The target is a GYD domain-containing protein from Halobacteria.

Target sequence: MPTYVVLFEKTDEGRTINPEEAQERRQRGVEMVEEVGGEVTALYYGSGRYDIVGIADLPDGEALGKVQTAYESLGLTAIEAWEVFEPAEWNEILEEAPM

Starting design, a nanobody (VHH) numbered sequentially along the chain: EVQLQASGGGLVQAGGSLRLSCAASGRSIKNAVVAWFRQAPGKEREFVTAINGRLDVTSYTDSVKGRFTISRDNAKNTVYLEMNSLKPEDTAVYYCATAASTIVRGPRNPEKYDYWGQGTQVTVSS

Computed models, not laboratory measurements, supply every structure and every binding outcome described here.

### Trial 1: D56P + G106F

The double substitution D56P + G106F underperforms the starting design in silico by a wide margin, so the baseline is unchanged. D56 sits in CDR2, where its backbone hydrogen-bonds to target Q23 and its carboxylate forms a salt bridge with target R26. G106, in CDR3, offers a backbone hydrogen bond to target E39. With both residues replaced, the model no longer places the binder reliably, and neither new side chain can be assigned a contact. Proline lacks the backbone N–H of other residues and phenylalanine is far bulkier than glycine, so either change could plausibly disturb its loop. The pair does not show which one matters more.

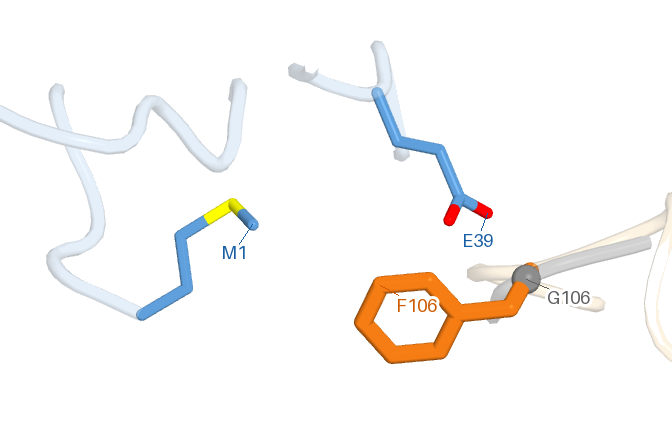
G106F, with the variant laid onto the earlier design's pose, near target residues M1 and E39; the old side chain is gray, the new one orange and the target's residues blue. The close-ups each come from a single predicted structure, whose polar contacts are dashed; the text goes by what most predictions agree on, which may be fewer bonds.

### Trial 2: V104W

V104W underperforms the baseline in silico, and the starting design stays in place. V104 lies in CDR3 and makes only marginal contact with target E39, so little is lost by removing valine itself. The trouble seems to come with its replacement: the modelled complex has no dependable arrangement once tryptophan is present. A likely reason is size, since a large aromatic ring needs room that this part of the loop may not have.

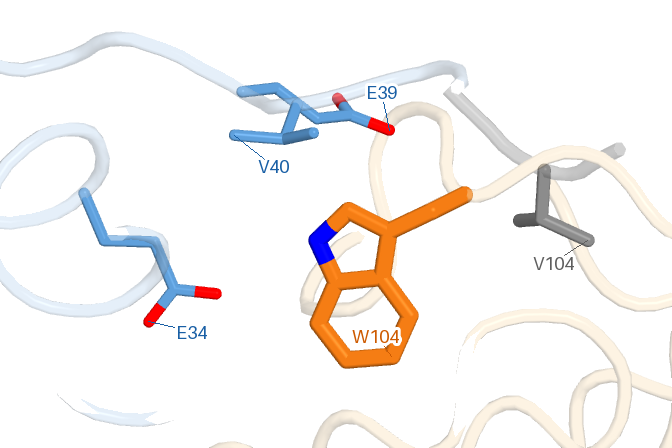
V104W, with the variant laid onto the earlier design's pose, near target residues E34, E39 and V40.

### Trial 3: D56S + P107S

In silico, D56S + P107S performs about level with the baseline, and neither substitution is carried forward. At position 56, serine keeps the backbone hydrogen bond to target Q23 but gives up the salt bridge with R26. At position 107 in CDR3, proline has only a slight contact with target E39, whereas serine forms a backbone hydrogen bond and a further hydrogen bond to that residue. Elsewhere, the backbone hydrogen bond from L55 to R26 disappears. The new polar contacts at E39 may offset what is lost around R26, although the paired design cannot separate the two effects.

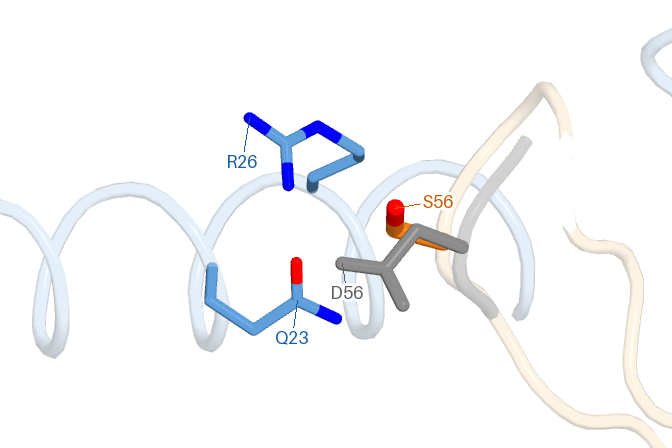
D56S beside target residues Q23 and R26.

### Trial 4: P107H

P107H outperforms the baseline in silico and is carried forward. The proline it replaces scarcely meets target E39. Histidine forms a backbone hydrogen bond to E39, adds another hydrogen bond to it, and also lies against it. Two contacts appear elsewhere: T58 hydrogen-bonds to target Q27, and R105 to target T3. The simplest inference is that a polar side chain with some reach suits the acidic E39 better than proline, which has no polar side-chain group to offer.

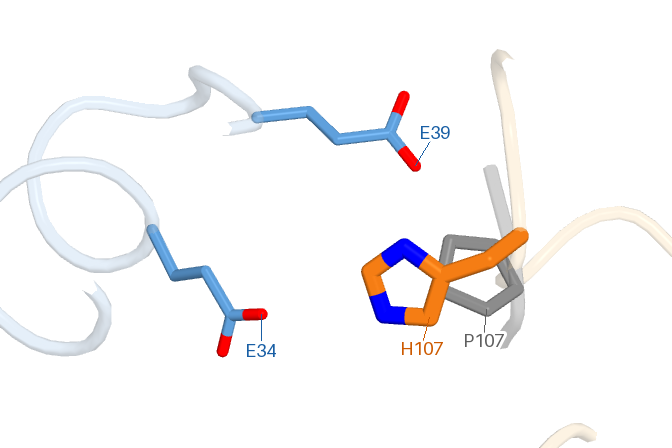
P107H beside target residues E34 and E39.

### Trial 5: G106Q

With P107H now in the baseline, G106Q neither outperforms nor underperforms it in silico, and G106 is retained. Glutamine preserves the one contact seen at this position, the backbone hydrogen bond to target E39, while its longer side chain gains no contact of its own. Three interactions vanish elsewhere: the T58 hydrogen bond to Q27, the R105 hydrogen bond to T3, and the R105 salt bridge with E86. Why their loss carries no predicted penalty is not clear from the contacts.

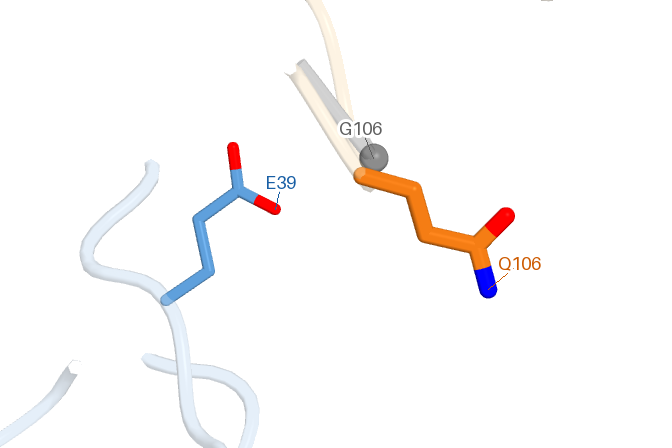
G106Q beside target residue E39.

### Trial 6: S59R

S59R underperforms the baseline in silico, and heavily; S59 remains. This CDR2 serine comes only just within reach of target E34. Arginine could in principle attract that glutamate, yet the model fails to settle on a trustworthy pose, so no such salt bridge can be claimed. Opposite charge is evidently not enough by itself to secure a good prediction here, and the contacts do not reveal what goes wrong.

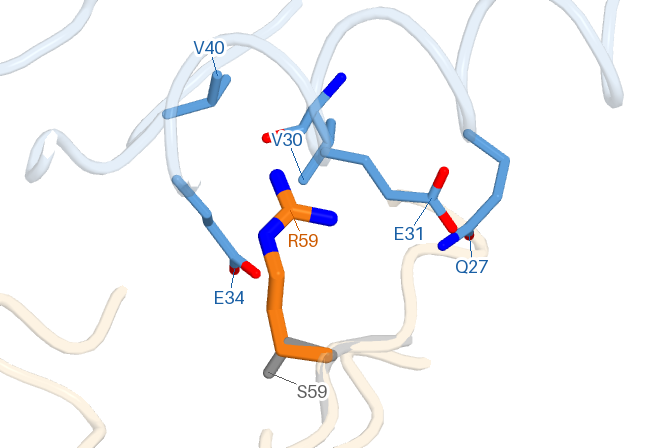
S59R, with the variant laid onto the earlier design's pose, near target residues Q27, V30, E31, E34 and V40.

### Trial 7: R105E

R105E is another substitution that underperforms the baseline in silico, leaving R105 in place. This CDR3 arginine hydrogen-bonds to target T3 and forms salt bridges with target D57 and E86. Glutamate still lies against target T41, but the hydrogen bond and both salt bridges are gone, and its negative charge now sits close to that of D57. The packing of H107 on E39 is lost as well. Charge offers a direct explanation: a positive side chain facing two acids has been exchanged for a negative one.

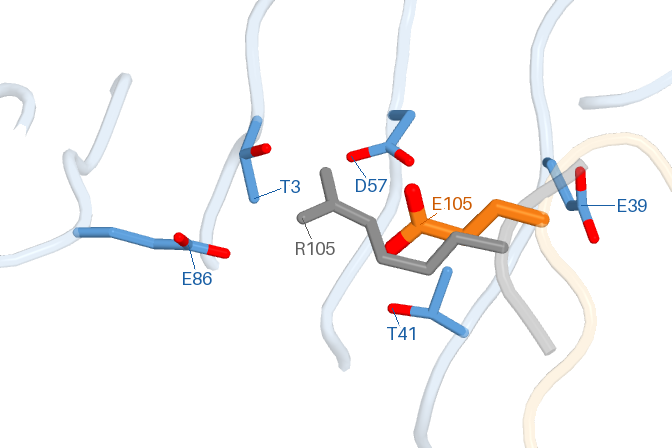
R105E beside target residues T3, E39, T41, D57 and E86.

### Trial 8: L55N

L55N falls far short of the baseline in silico, and L55 is kept. The leucine is a hydrophobic contact in CDR2, resting on target V40, A42 and L43 while its backbone hydrogen-bonds to target R26. Once asparagine takes its place, the predicted complex becomes too uncertain for contacts to be read. Polarity is the probable cause, because an amide side chain is poorly matched to a patch formed by valine, alanine and leucine.

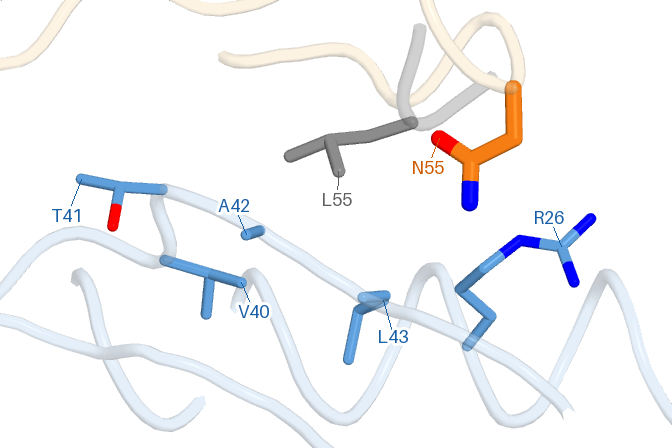
L55N, with the variant laid onto the earlier design's pose, near target residues R26, V40, T41, A42 and L43.

### Trial 9: R54D + S59Y

R54D + S59Y roughly equals the baseline in silico, so both original residues stay. In the baseline, R54 in CDR2 hydrogen-bonds to target Y44; D54 has no lasting contact with the target. Y59, by contrast, covers target V30 and E34, where serine makes only a faint contact with E34. The T58 hydrogen bond to Q27 is also absent. Tyrosine's larger surface may compensate for the contact lost at position 54, but the two substitutions are not tested apart.

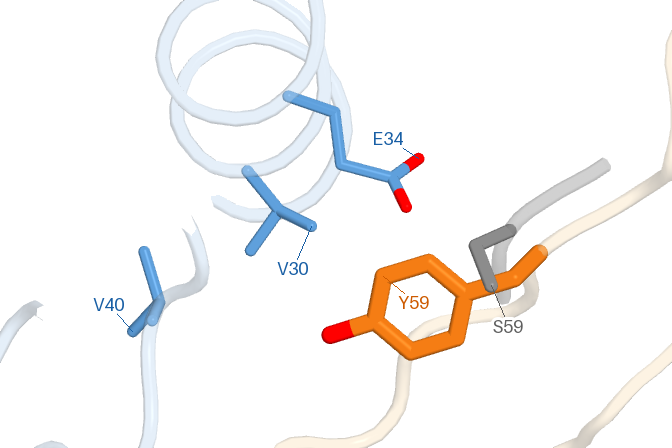
S59Y beside target residues V30, E34 and V40.

### Trial 10: V57T + G106R

V57T + G106R underperforms the baseline in silico, and neither substitution is adopted. The listed contacts hardly change. T57, like the valine before it, lies against target R26, Q27 and V30 in CDR2, and R106 keeps the backbone hydrogen bond to target E39. Threonine is more polar than valine and arginine much larger than glycine, but nothing in these contacts accounts for the weaker prediction or assigns it to one of the two.

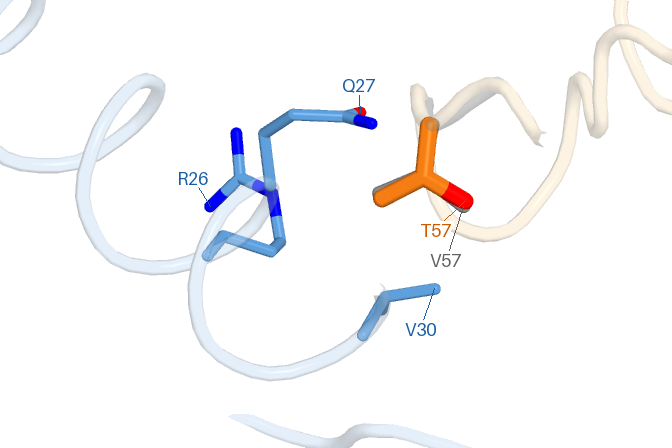
V57T beside target residues R26, Q27 and V30.

### Trial 11: S59T

S59T outperforms the baseline in silico and joins P107H in the design carried forward. The serine has little contact with target E34, while threonine lies more fully against it. The T58 hydrogen bond to Q27 is lost in this model, evidently without cancelling the predicted gain. Threonine keeps serine's hydroxyl and adds a methyl group, so a modest increase in contact surface is a reasonable explanation.

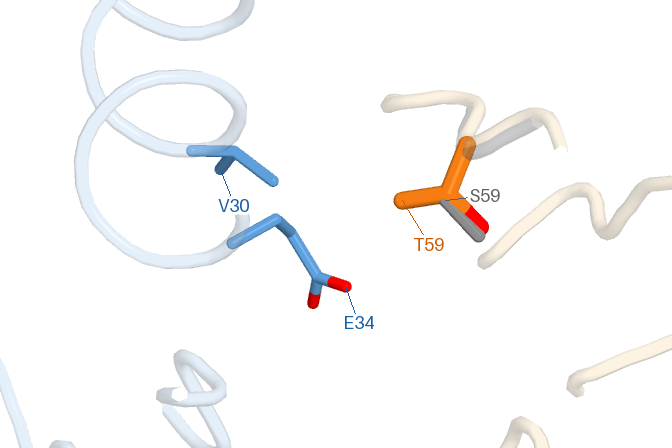
S59T beside target residues V30 and E34.

### Trial 12: G106I

Measured against the baseline that now holds P107H and S59T, G106I underperforms in silico by a large margin. G106 therefore stays. Its contribution is the backbone hydrogen bond to target E39, and with isoleucine the model gives no reliable position from which to judge whether that bond survives. The side chain is hydrophobic and branched close to the backbone, which may suit neither this loop nor its acidic neighbor.

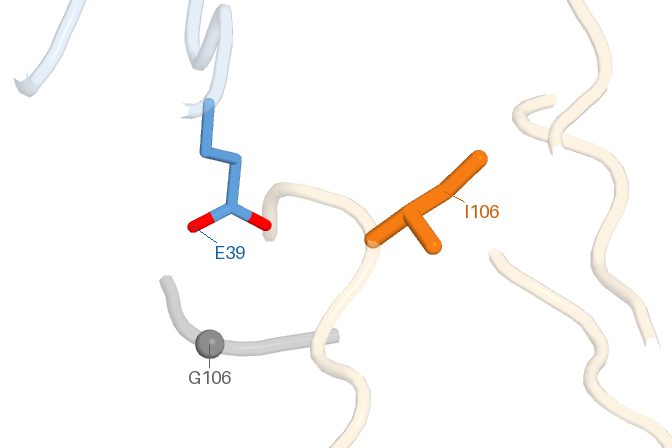
G106I, with the variant laid onto the earlier design's pose, near target residue E39.

### Trial 13: T58N

T58N gives no meaningful change from the baseline in silico, and T58 is retained. Threonine and asparagine both hold the same CDR2 backbone hydrogen bond to target Q27. Since that contact comes from the main chain, it is plausible that exchanging one small polar side chain for another makes little difference.

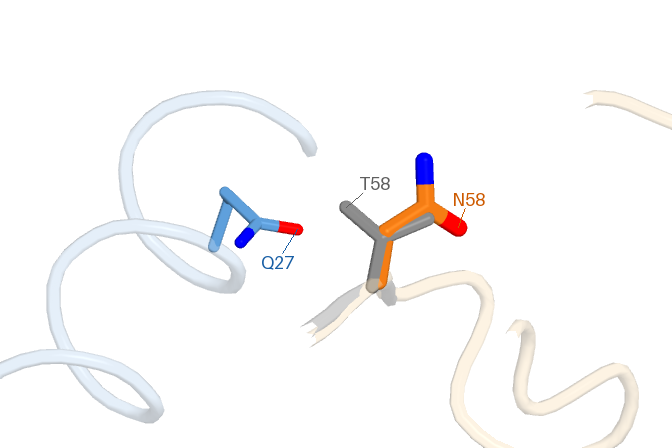
T58N beside target residue Q27.

### Trial 14: D56L + V57A

D56L + V57A outperforms the baseline in silico, and both substitutions are carried forward. L56 keeps the backbone hydrogen bond to target Q23 but cannot form the salt bridge that D56 makes with R26. A57 touches only target V30, whereas V57 also reaches R26 and Q27. On paper the design has fewer contacts, so the contact list does not explain its better prediction. Nor can the gain be credited to either substitution alone.

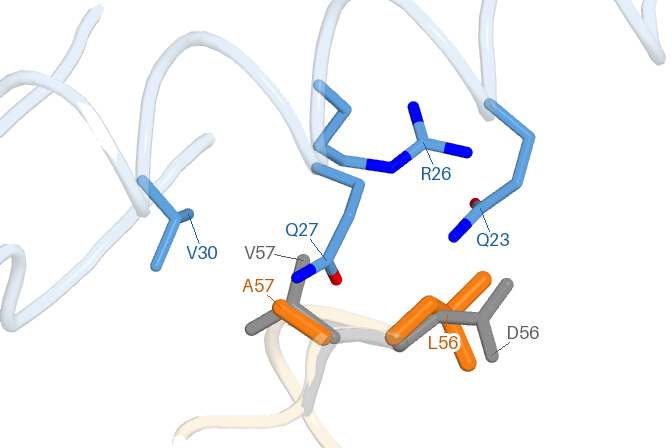
V57A and D56L beside target residues Q23, R26, Q27 and V30.

### Trial 15: R105N

R105N underperforms the baseline in silico by a wide margin, and R105 remains. The arginine hydrogen-bonds to target T3, lies against T41 and forms salt bridges with D57 and E86. Asparagine retains only the contact with T41. Being neutral, it cannot replace the salt bridges, and the loss of positive charge is the likeliest reason for the poorer prediction.

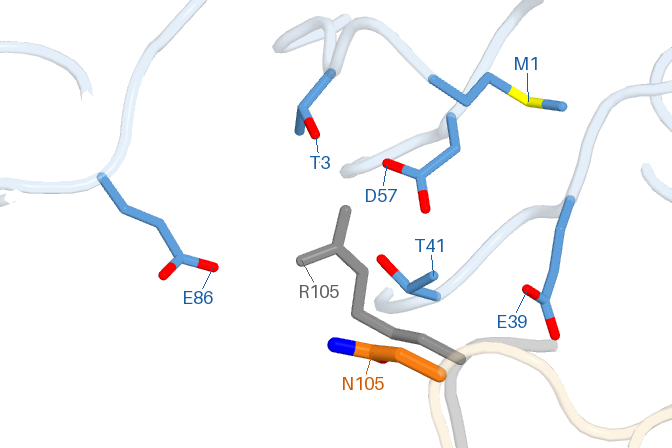
R105N beside target residues M1, T3, E39, T41, D57 and E86.

### Trial 16: L55E

L55E also underperforms the baseline in silico by a wide margin, and L55 stays. The leucine's contacts with target V40, A42 and L43, and its backbone hydrogen bond to R26, cannot be traced in the variant because its modelled pose is unreliable. A charged carboxylate is an unlikely partner for that hydrophobic patch.

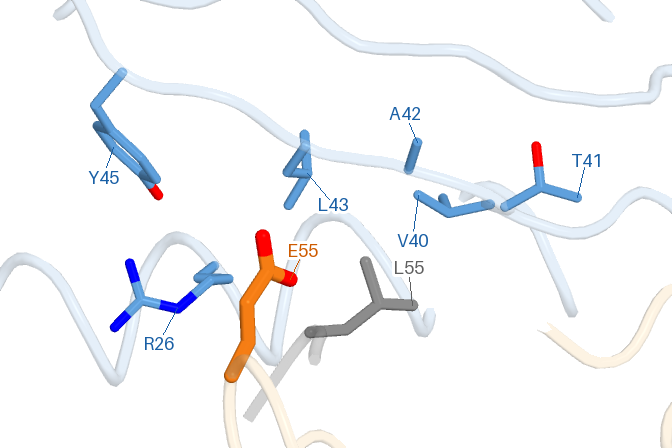
L55E, with the variant laid onto the earlier design's pose, near target residues R26, V40, T41, A42, L43 and Y45.

### Final design

The best design overall combines D56L, V57A, S59T and P107H. It outperforms the starting design in silico by a large margin, though its predicted interface carries only moderate confidence.

Final design sequence: EVQLQASGGGLVQAGGSLRLSCAASGRSIKNAVVAWFRQAPGKEREFVTAINGRLLATTYTDSVKGRFTISRDNAKNTVYLEMNSLKPEDTAVYYCATAASTIVRGHRNPEKYDYWGQGTQVTVSS

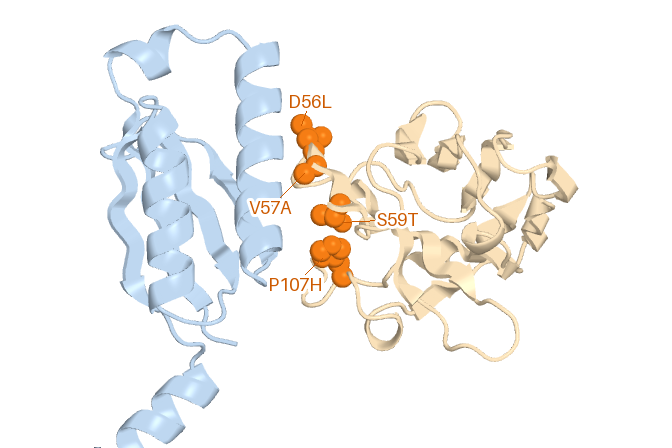
The whole final complex, with the target in pale blue, the binder in pale orange and the side chains that differ from the start as orange spheres.

### What this target wants from a binder

The predictions favor a hydrophobic anchor at position 55, where leucine meets target V40, A42 and L43; asparagine and glutamate both fare much worse. They also favor a positive side chain at 105, facing D57 and E86. Neither a negative nor a neutral polar replacement serves there.

Near E39, histidine at 107 is preferred to proline. Serine finds similar hydrogen bonds, but was tried only alongside D56S. At 106, glycine is the safe choice: glutamine is tolerated, isoleucine is strongly disfavored, and phenylalanine and arginine appear only in pairs that do poorly.

At 59, threonine is favored over serine, while arginine is best avoided despite nearby E34. Position 58 accepts threonine or asparagine. The salt bridge from D56 to R26 seems dispensable, since designs with serine or leucine there hold level or improve, but each carries a second substitution. The benefit of leucine at 56 and alanine at 57 is likewise established only for the pair. Tryptophan at 104 is to be avoided.